Replacements in a minibinder and their predicted effects on binding

The target was a bacterial gamma-butyrobetaine hydroxylase-like N-terminal domain-containing protein.

Target sequence: MTEALPWPTDLLLSPDRRSLTVSYDDGQVITLAAEYLRVESPSAEVQGHGPDQKQLVPGKASVAIRSIEPIGNYAVRLVFDDGHDTGIYSWRYFLELHRSEANLRQAYLAALSAAGLKR

Starting binder sequence: PRVSEDRVQFLPEDRADLFDPGFAIAAAAEDFLRYYRSKGESFEKLLREYLGDMRFAAEHNGFDPDEFVRRLEARILERAAQ

Folding the sequences together gives this model.
């Protein structure tokens, strides 16, 4: 049931580089904020080395994407203007982030509040 | 793909290669070597981190993650031994 993956046709940065739009061959078009992509980066620097090790990353409300670097035809590296360049985003991961956006944003804001930290 | 300052566009011919993990492995190996050359960190440390990240990406693209990582490591070591 998880095998029908749409494939990207286009990744486009907004003029301020604070959002990324991914277009797929099934007609889906999703837009994800750079802040969201940054704090949910798939890099081990964010996700840690196990499921309980995810890092809370505050202070990224104004982060921008400096560049998109393709890795073959199956993923991209996003280079952020805060120097984070270790996240490799698969096409499915963009879709997972889109589908989970409301839940993950709420969890992120709750975690910031509990830690006394700001966006 | 066609790459500009703010856009990456995948052409229809790019899609045909997505069903071949050998192409993905070759591309990832070349990406690692460029990445390693841009950093001042140890080869072994960066390789271990990269293989972990690529395992995650392989799972999300429907490749067998164990085989993908094994083949990727072998390809990187082969290319680095020149």
């Amino acid at each position: 049931m998880t095998e029908a993956l749409p494939w990207p046709t286009d990744l486009l940065l907004s003029p301020d580089r604070r959002s990324l739009t991914v277009s797929y061959d099934d007609g889906q078009v999703i837009t994800l904020a750079a802040e969201y992509l940054r704090v949910e980066s798939p890099s081990a620097e964010v996700q840690g080395h196990g499921p309980d090790q995810k890092q809370l990353v505050p202070g990224k409300a104004s982060v921008a994407i400096r560049s998109i670097e393709p890795i073959g035809n199956y993923a991209v590296r996003l280079v952020f203007d805060d120097g984070h360049d270790t996240g490799i985003y698969s096409w499915r991961y963009f879709l997972e982030l889109h589908r989970s956006e409301a839940n993950l944003r709420q969890a992120y804001l709750a975690a910031l509040s509990a830690a006394g930290l700001k966006r | 793909p066609r790459v500009s300052e703010d856009r990456v566009q995948f052409l229809p011919e790019d899609r045909a290669d997505l069903f071949d993990p050998g192409f993905a492995i070759a591309a990832a190996a070349e990406d690692f070597l460029r990445y390693y050359r841009s950093k001042g960190e140890s080869f072994e440390k960066l390789l271990r981190e990269y293989l972990g990240d690529m395992r995650f990406a392989a799972e999300h693209n429907g490749f067998d993650p164990d085989e993908f990582v094994r083949r990727l490591e072998a390809r990187i070591l082969e290319r680095a031994a020149q």

All structures and outcomes here are computed predictions, and none has been tested by experiment.

1. The first trial evaluated V8E/D14T, and the result was a far looser predicted binder than the starting design. The variant could not be placed reliably. Binder Val8, in the second strand, had paired its backbone with target Leu11 and rested against target Ile68 and Pro70, while binder loop residue Asp14 had contacted target Asn73. A carboxylate plausibly suited that nonpolar patch poorly, although either replacement could have been responsible.

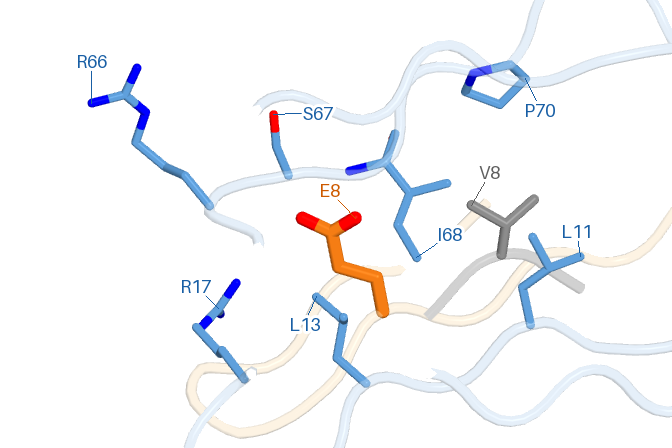
V8E laid onto the earlier design's pose, with the old side chain gray, the new one orange, and target residues including Leu11, Ile68 and Pro70 blue. These views use one predicted model apiece and draw its polar contacts as dashes; a bond that most other predictions lack is treated as absent in the text.

2. Were the binder to take on R7D/F68Y, the predicted result would be a large loss of binding. No dependable complex emerged. Binder Arg7, in the second strand, had formed a salt bridge with target Asp10, so an aspartate there would presumably turn attraction into repulsion. In the binder's third helix, Phe68 had leaned on target Tyr74, and the added hydroxyl may have cost something too.

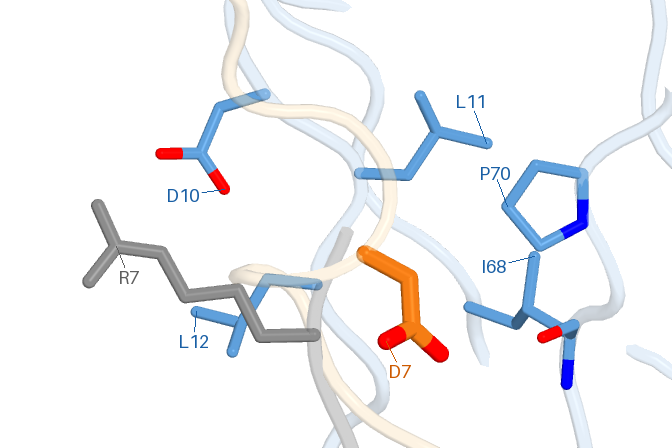
R7D laid onto the earlier design's pose, near target Asp10, Leu11 and Leu12.

3. Against the target, the R15E/A27L/Y35R variant was predicted to perform worse than the running best. Its position on the target was uncertain. Binder loop residue Arg15 had lain against target Trp7 and paired with target Asp25, which a glutamate would likely repel. In the binder's first helix, Ala27 had only grazed the target, and Tyr35 had hydrogen-bonded to target Asp85. The three effects could not be separated.

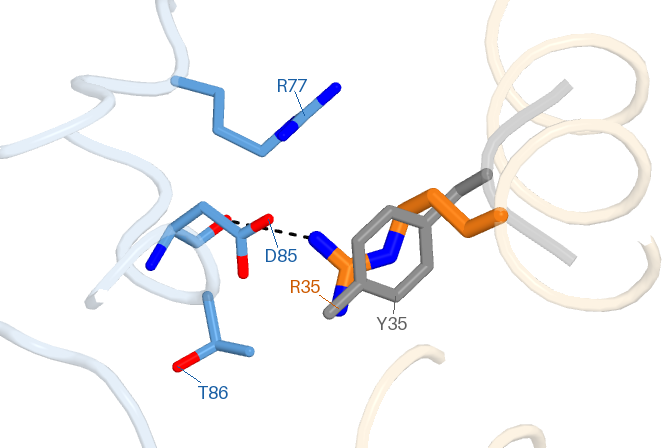
Y35R with target Arg77, Asp85 and Thr86.

4. E5P/D53A appeared to improve predicted binding to the target. Binder loop position 5 gave up a salt bridge with target Arg17 and, as proline, gained a backbone hydrogen bond with target Ile68. In the second helix, binder position 53 traded a hydrogen bond to the backbone of target Ala44 for nonpolar contact with target Ile88. A stiffer loop or the removal of a charge near that isoleucine may have helped. Both replacements were carried forward.

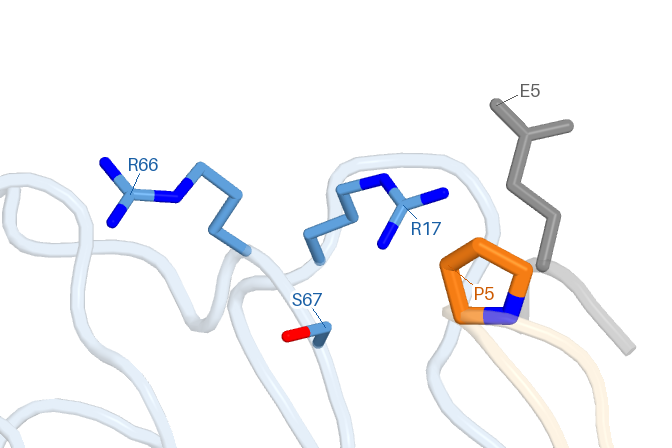
E5P with target Arg17, Arg66 and Ser67.

5. Carrying D6S/K39R/F56I, the binder was predicted to be weaker than the running best. Binder Ser6 kept the backbone pairing with target Leu13, and binder Arg39 kept the salt bridge with target Asp85. The clearest change was in the binder's second helix, where Phe56 had covered target Pro42 and Tyr93 and isoleucine met target Arg92 instead. Losing the aromatic ring seemed the likeliest cause.

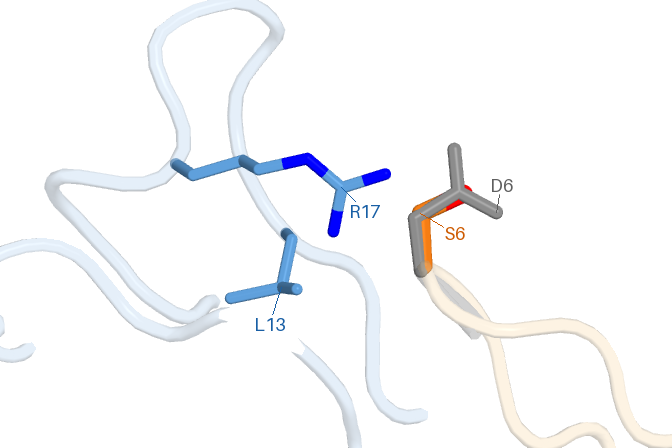
D6S with target Leu13 and Arg17.

6. V8G/Y35F/F56N against the running best gave a large predicted advantage to the running best. The variant found no convincing placement. Glycine removed the binder side chain that met target Ile68 and Pro70, and it generally favors strands less than valine does. Phenylalanine lacked the hydroxyl that had bonded to target Asp85, and asparagine replaced the ring against target Pro42 and Tyr93. Any of these losses could have mattered.

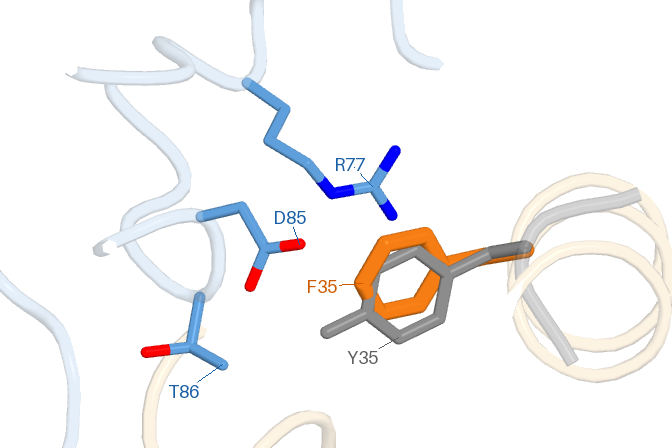
Y35F with target Arg77, Asp85 and Thr86.

7. This trial evaluated D14F/L18V/F68Y, and the result was a far looser predicted binder than the running best. In the binder's loop, Phe14 lost the backbone hydrogen bond to target Asn73, while Val18 kept target Trp7 but exchanged Asn73 for Tyr74. Binder Tyr68 gained a hydrogen bond to target Tyr74, yet binder Asn61 lost its hold on that residue. The new bond apparently did not make up for the disturbance around it.

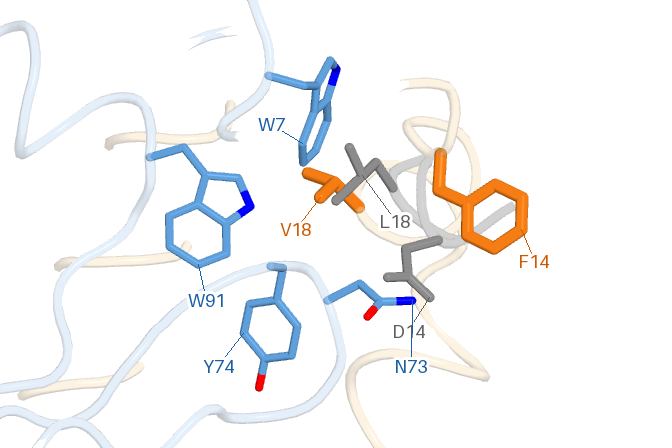
L18V and D14F, with the old binder laid onto the new pose, near target Trp7, Asn73 and Tyr74.

8. Were the binder to take on P5Q/F68W, the expected result would be a loss of binding. Binder Gln5 touched target Arg17 and lacked the backbone hydrogen bond with target Ile68, while binder Trp68 still lay against target Tyr74. This fitted the idea that proline held the loop in a useful shape, although the bulk of tryptophan might also have hurt.

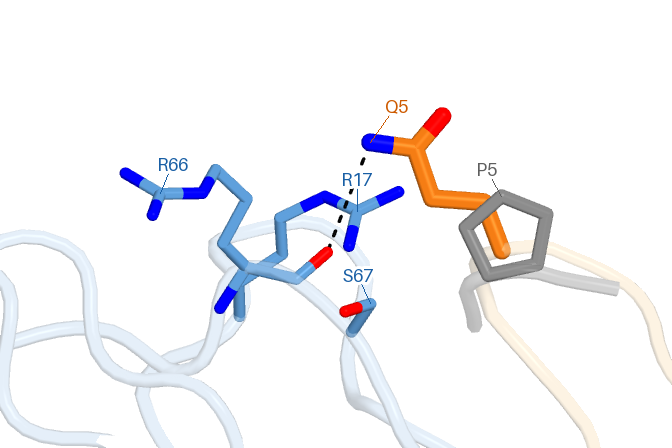
P5Q with target Arg17, Arg66 and Ser67.

9. Against the target, the A16E/H60Q variant was predicted to perform better than the running best. Binder loop position 16 made no consistent contact before or after. In the second helix, binder Gln60 retained the histidine's contacts with target Arg92 and Glu96 and added hydrogen bonds to target Ser90 and the backbone of target Tyr93. A flexible amide that both donates and accepts hydrogen bonds plausibly suited this polar site, though it was not tested alone. Both replacements were kept.

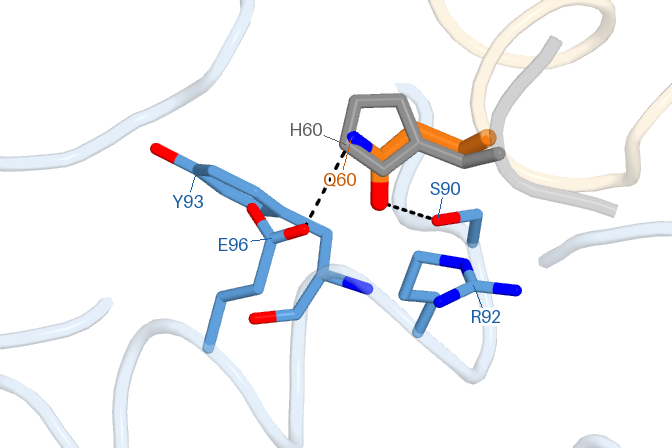
H60Q with target Ser90, Arg92, Tyr93 and Glu96.

10. D17G/F23A appeared to have essentially no effect on predicted binding. Binder loop position 17 lost a hydrogen bond to target Asn73, which suggested that this bond was dispensable. Binder Phe23, in the first helix, had touched the target in the starting design but no longer did so consistently, and neither did alanine. The running best stayed as it was.

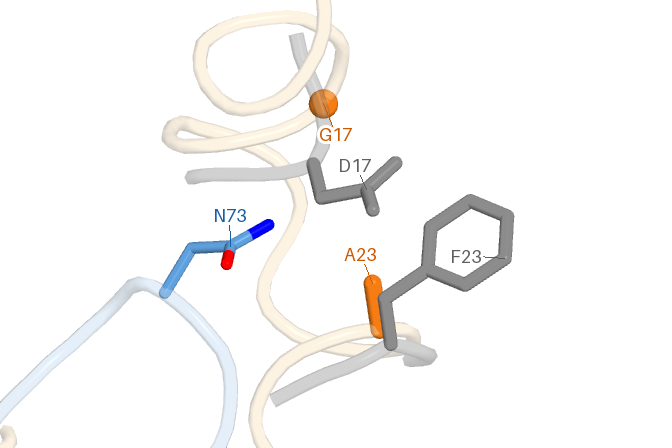
D17G and F23A with target Asn73.

11. Carrying D14T/Q60K, the binder was predicted to be much weaker than the running best. Binder Lys60 formed a salt bridge with target Glu96 but lost the contacts with target Ser90 and Tyr93. Binder Thr14 still touched target Asn73, without the backbone hydrogen bond, and binder Arg34 lost a salt bridge with target Glu69. The new charge pair seemed a poor exchange for these interactions.

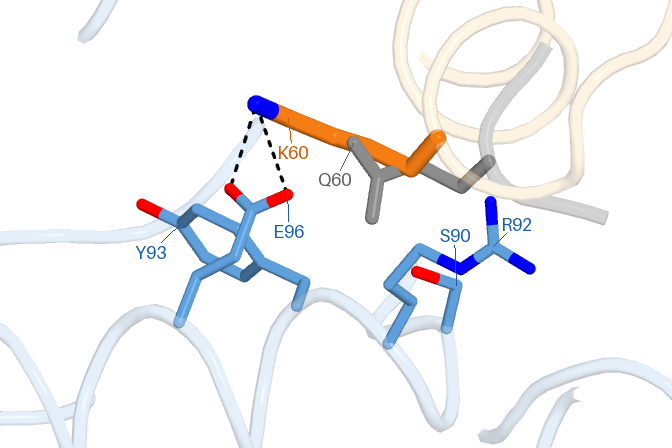
Q60K with target Ser90, Arg92, Tyr93 and Glu96.

12. M54V/A58M against the running best gave the predicted advantage to the running best. Binder Met54, in the second helix, had spanned target Ile71, Tyr74 and Ile88, whereas the shorter valine hardly reached the isoleucines. Binder Met58 lay against target Tyr74 but lost the alanine's backbone hydrogen bond to it, and binder Ala24 lost contact with that ring. Moving the long side chain a turn along the helix probably spoiled the fit.

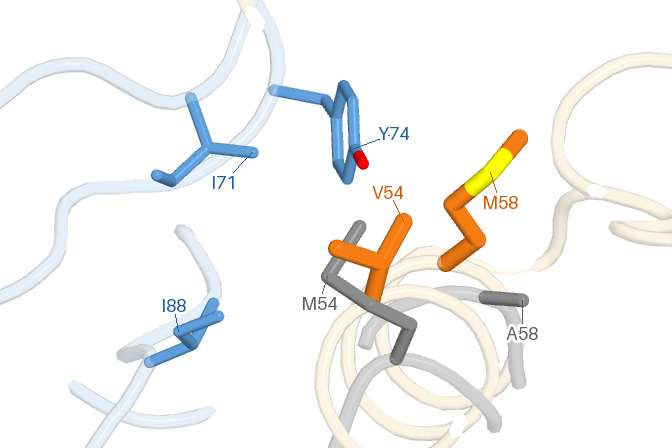
M54V and A58M with target Ile71, Tyr74 and Ile88.

13. This trial evaluated R7H/R15L/Y35R, and the result was a looser predicted binder than the running best. Binder His7 made a hydrogen bond to target Asp10 in place of a salt bridge, and binder Leu15 kept target Trp7 but could not pair with target Asp25. Binder Arg35 gained a salt bridge with target Asp85 while sitting near the like charge of target Arg77. The lost charge pairs, including binder Arg34 with target Glu69, may have outweighed that gain.

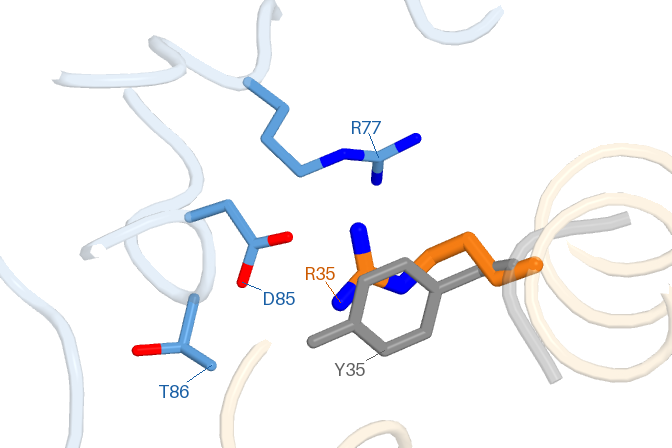
Y35R with target Arg77, Asp85 and Thr86.

14. Were the binder to take on D6H/A58S/Q60D, the predicted result would be a large loss of binding. Binder His6 added contacts with target Ser14, Pro15 and Arg17, while binder Ser58 lost the bond to target Tyr74. Binder Asp60 kept target Ser90 and formed a salt bridge with target Arg92, but let go of target Tyr93 and Glu96. With gains as well as losses, the contacts did not readily explain so large a drop.

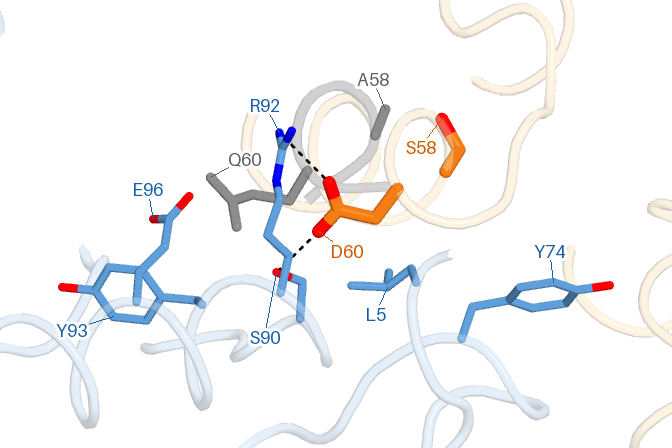
Q60D and A58S with target Tyr74, Ser90, Arg92, Tyr93 and Glu96.

15. Against the target, the P1Q/R15L/A24P variant was predicted to perform far worse than the running best. It could not be positioned with confidence. The binder's terminal Pro1 had made only marginal contact, and its Ala24, in the first helix, had rested on target Tyr74. Leucine at binder position 15 again ruled out the salt bridge with target Asp25, a plausible but unproven contributor.

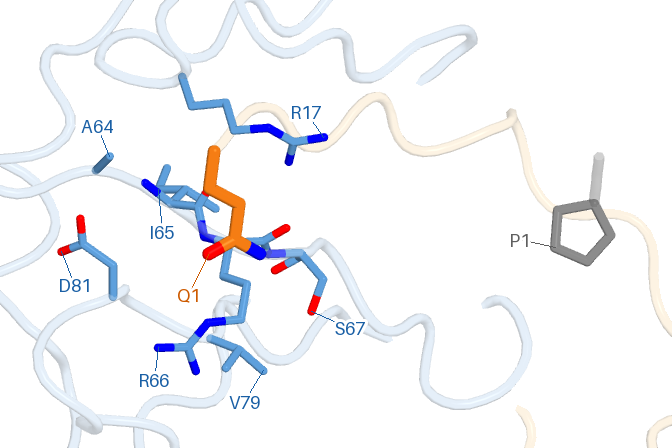
P1Q laid onto the earlier design's pose, with target residues including Arg17, Arg66 and Ser67.

16. L18V/N61D/F68Y appeared to impair predicted binding to the target. In the second helix, binder Asn61 had hydrogen-bonded to the backbone of target Tyr74, whereas aspartate, which lacks the amide donor, bonded to target Ser90. Binder Val18 and Tyr68 made no lasting contact, and binder Phe10, Asp14 and Asp17 lost interactions with target Asn73. A looser grip around target Asn73 and Tyr74 was a reasonable explanation.

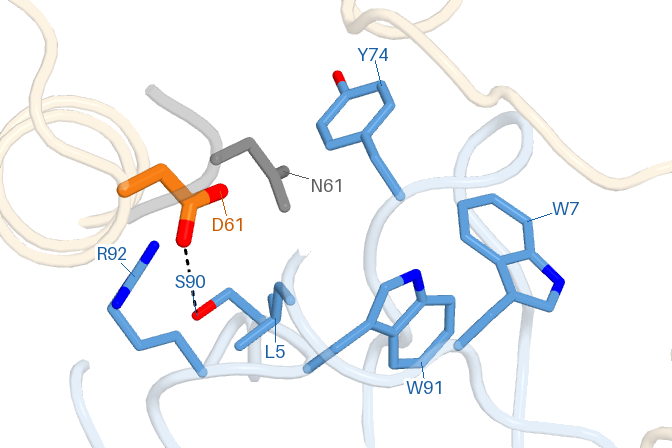
N61D with target residues including Tyr74, Ser90 and Trp91.

17. Carrying A24P/Y35R/A57F, the binder was predicted to be stronger than the running best. Binder Pro24 added a backbone hydrogen bond to target Tyr74. In the second helix, binder Phe57 lost such a bond but lay across target Tyr74 and Ser90, and binder Arg35 again paired with target Asp85 beside target Arg77. A24P and Y35R had both appeared in losing variants, so either the new ring made the difference or their earlier partners had masked a benefit. All three replacements were kept.

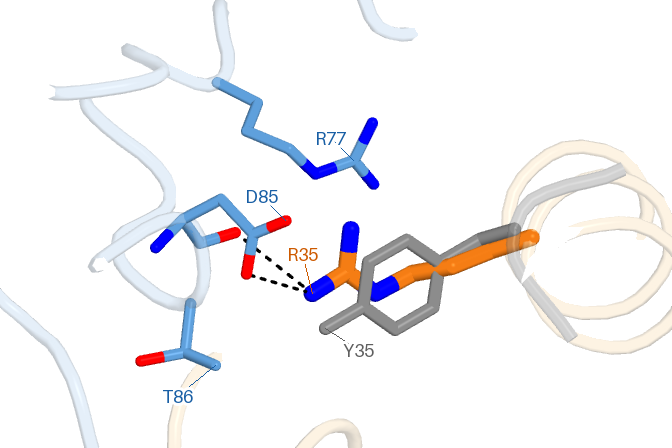
Y35R with target Arg77, Asp85 and Thr86.

The best design overall came from trial 17 and carried E5P/A16E/A24P/Y35R/D53A/A57F/H60Q. It was predicted to bind far better than the starting design, and its interface was modelled with confidence.

Final binder sequence: PRVSPDRVQFLPEDREDLFDPGFPIAAAAEDFLRRYRSKGESFEKLLREYLGAMRFFAEQNGFDPDEFVRRLEARILERAAQ

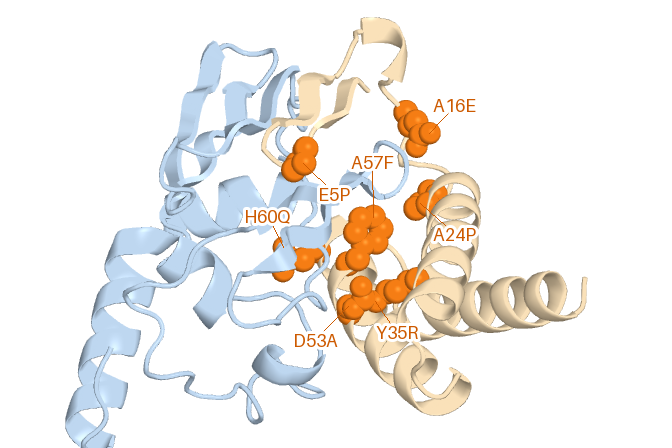
The whole final complex, with the target pale blue, the binder pale orange, and side chains that differ from the start as orange spheres.

The predictions favored a binder whose residues 6, 8 and 10 paired their backbones with target Leu13, Leu11 and Thr9. Around that pairing, they favored proline at binder position 5, a nonpolar valine at 8 facing target Ile68 and Pro70, and arginines at 7 and 15 to meet target Asp10 and Asp25. Binder Phe10, never varied, lay against target Leu11 and Trp91, and binder Asp14 and Glu16 held target Asn73 in the final complex.

Along the binder's helices, the predictions favored nonpolar Pro24 and Phe57 against target Tyr74, Tyr50, Ala53 and Met54 over target Ile88, and an aromatic ring at position 56 against target Pro42 and Tyr93. They also favored neutral glutamine at binder position 60, with binder Asp31 facing target Arg77 and binder Arg35 and Lys39 facing target Asp85.

Because replacements always came in groups, each single-site preference remained an inference. The changes that looked best avoided were removing the positive charge at binder position 7 or 15, putting glutamate or glycine at 8, shrinking 54 or 56, placing a charge at 60 or 61, and replacing Asp14 or Phe68.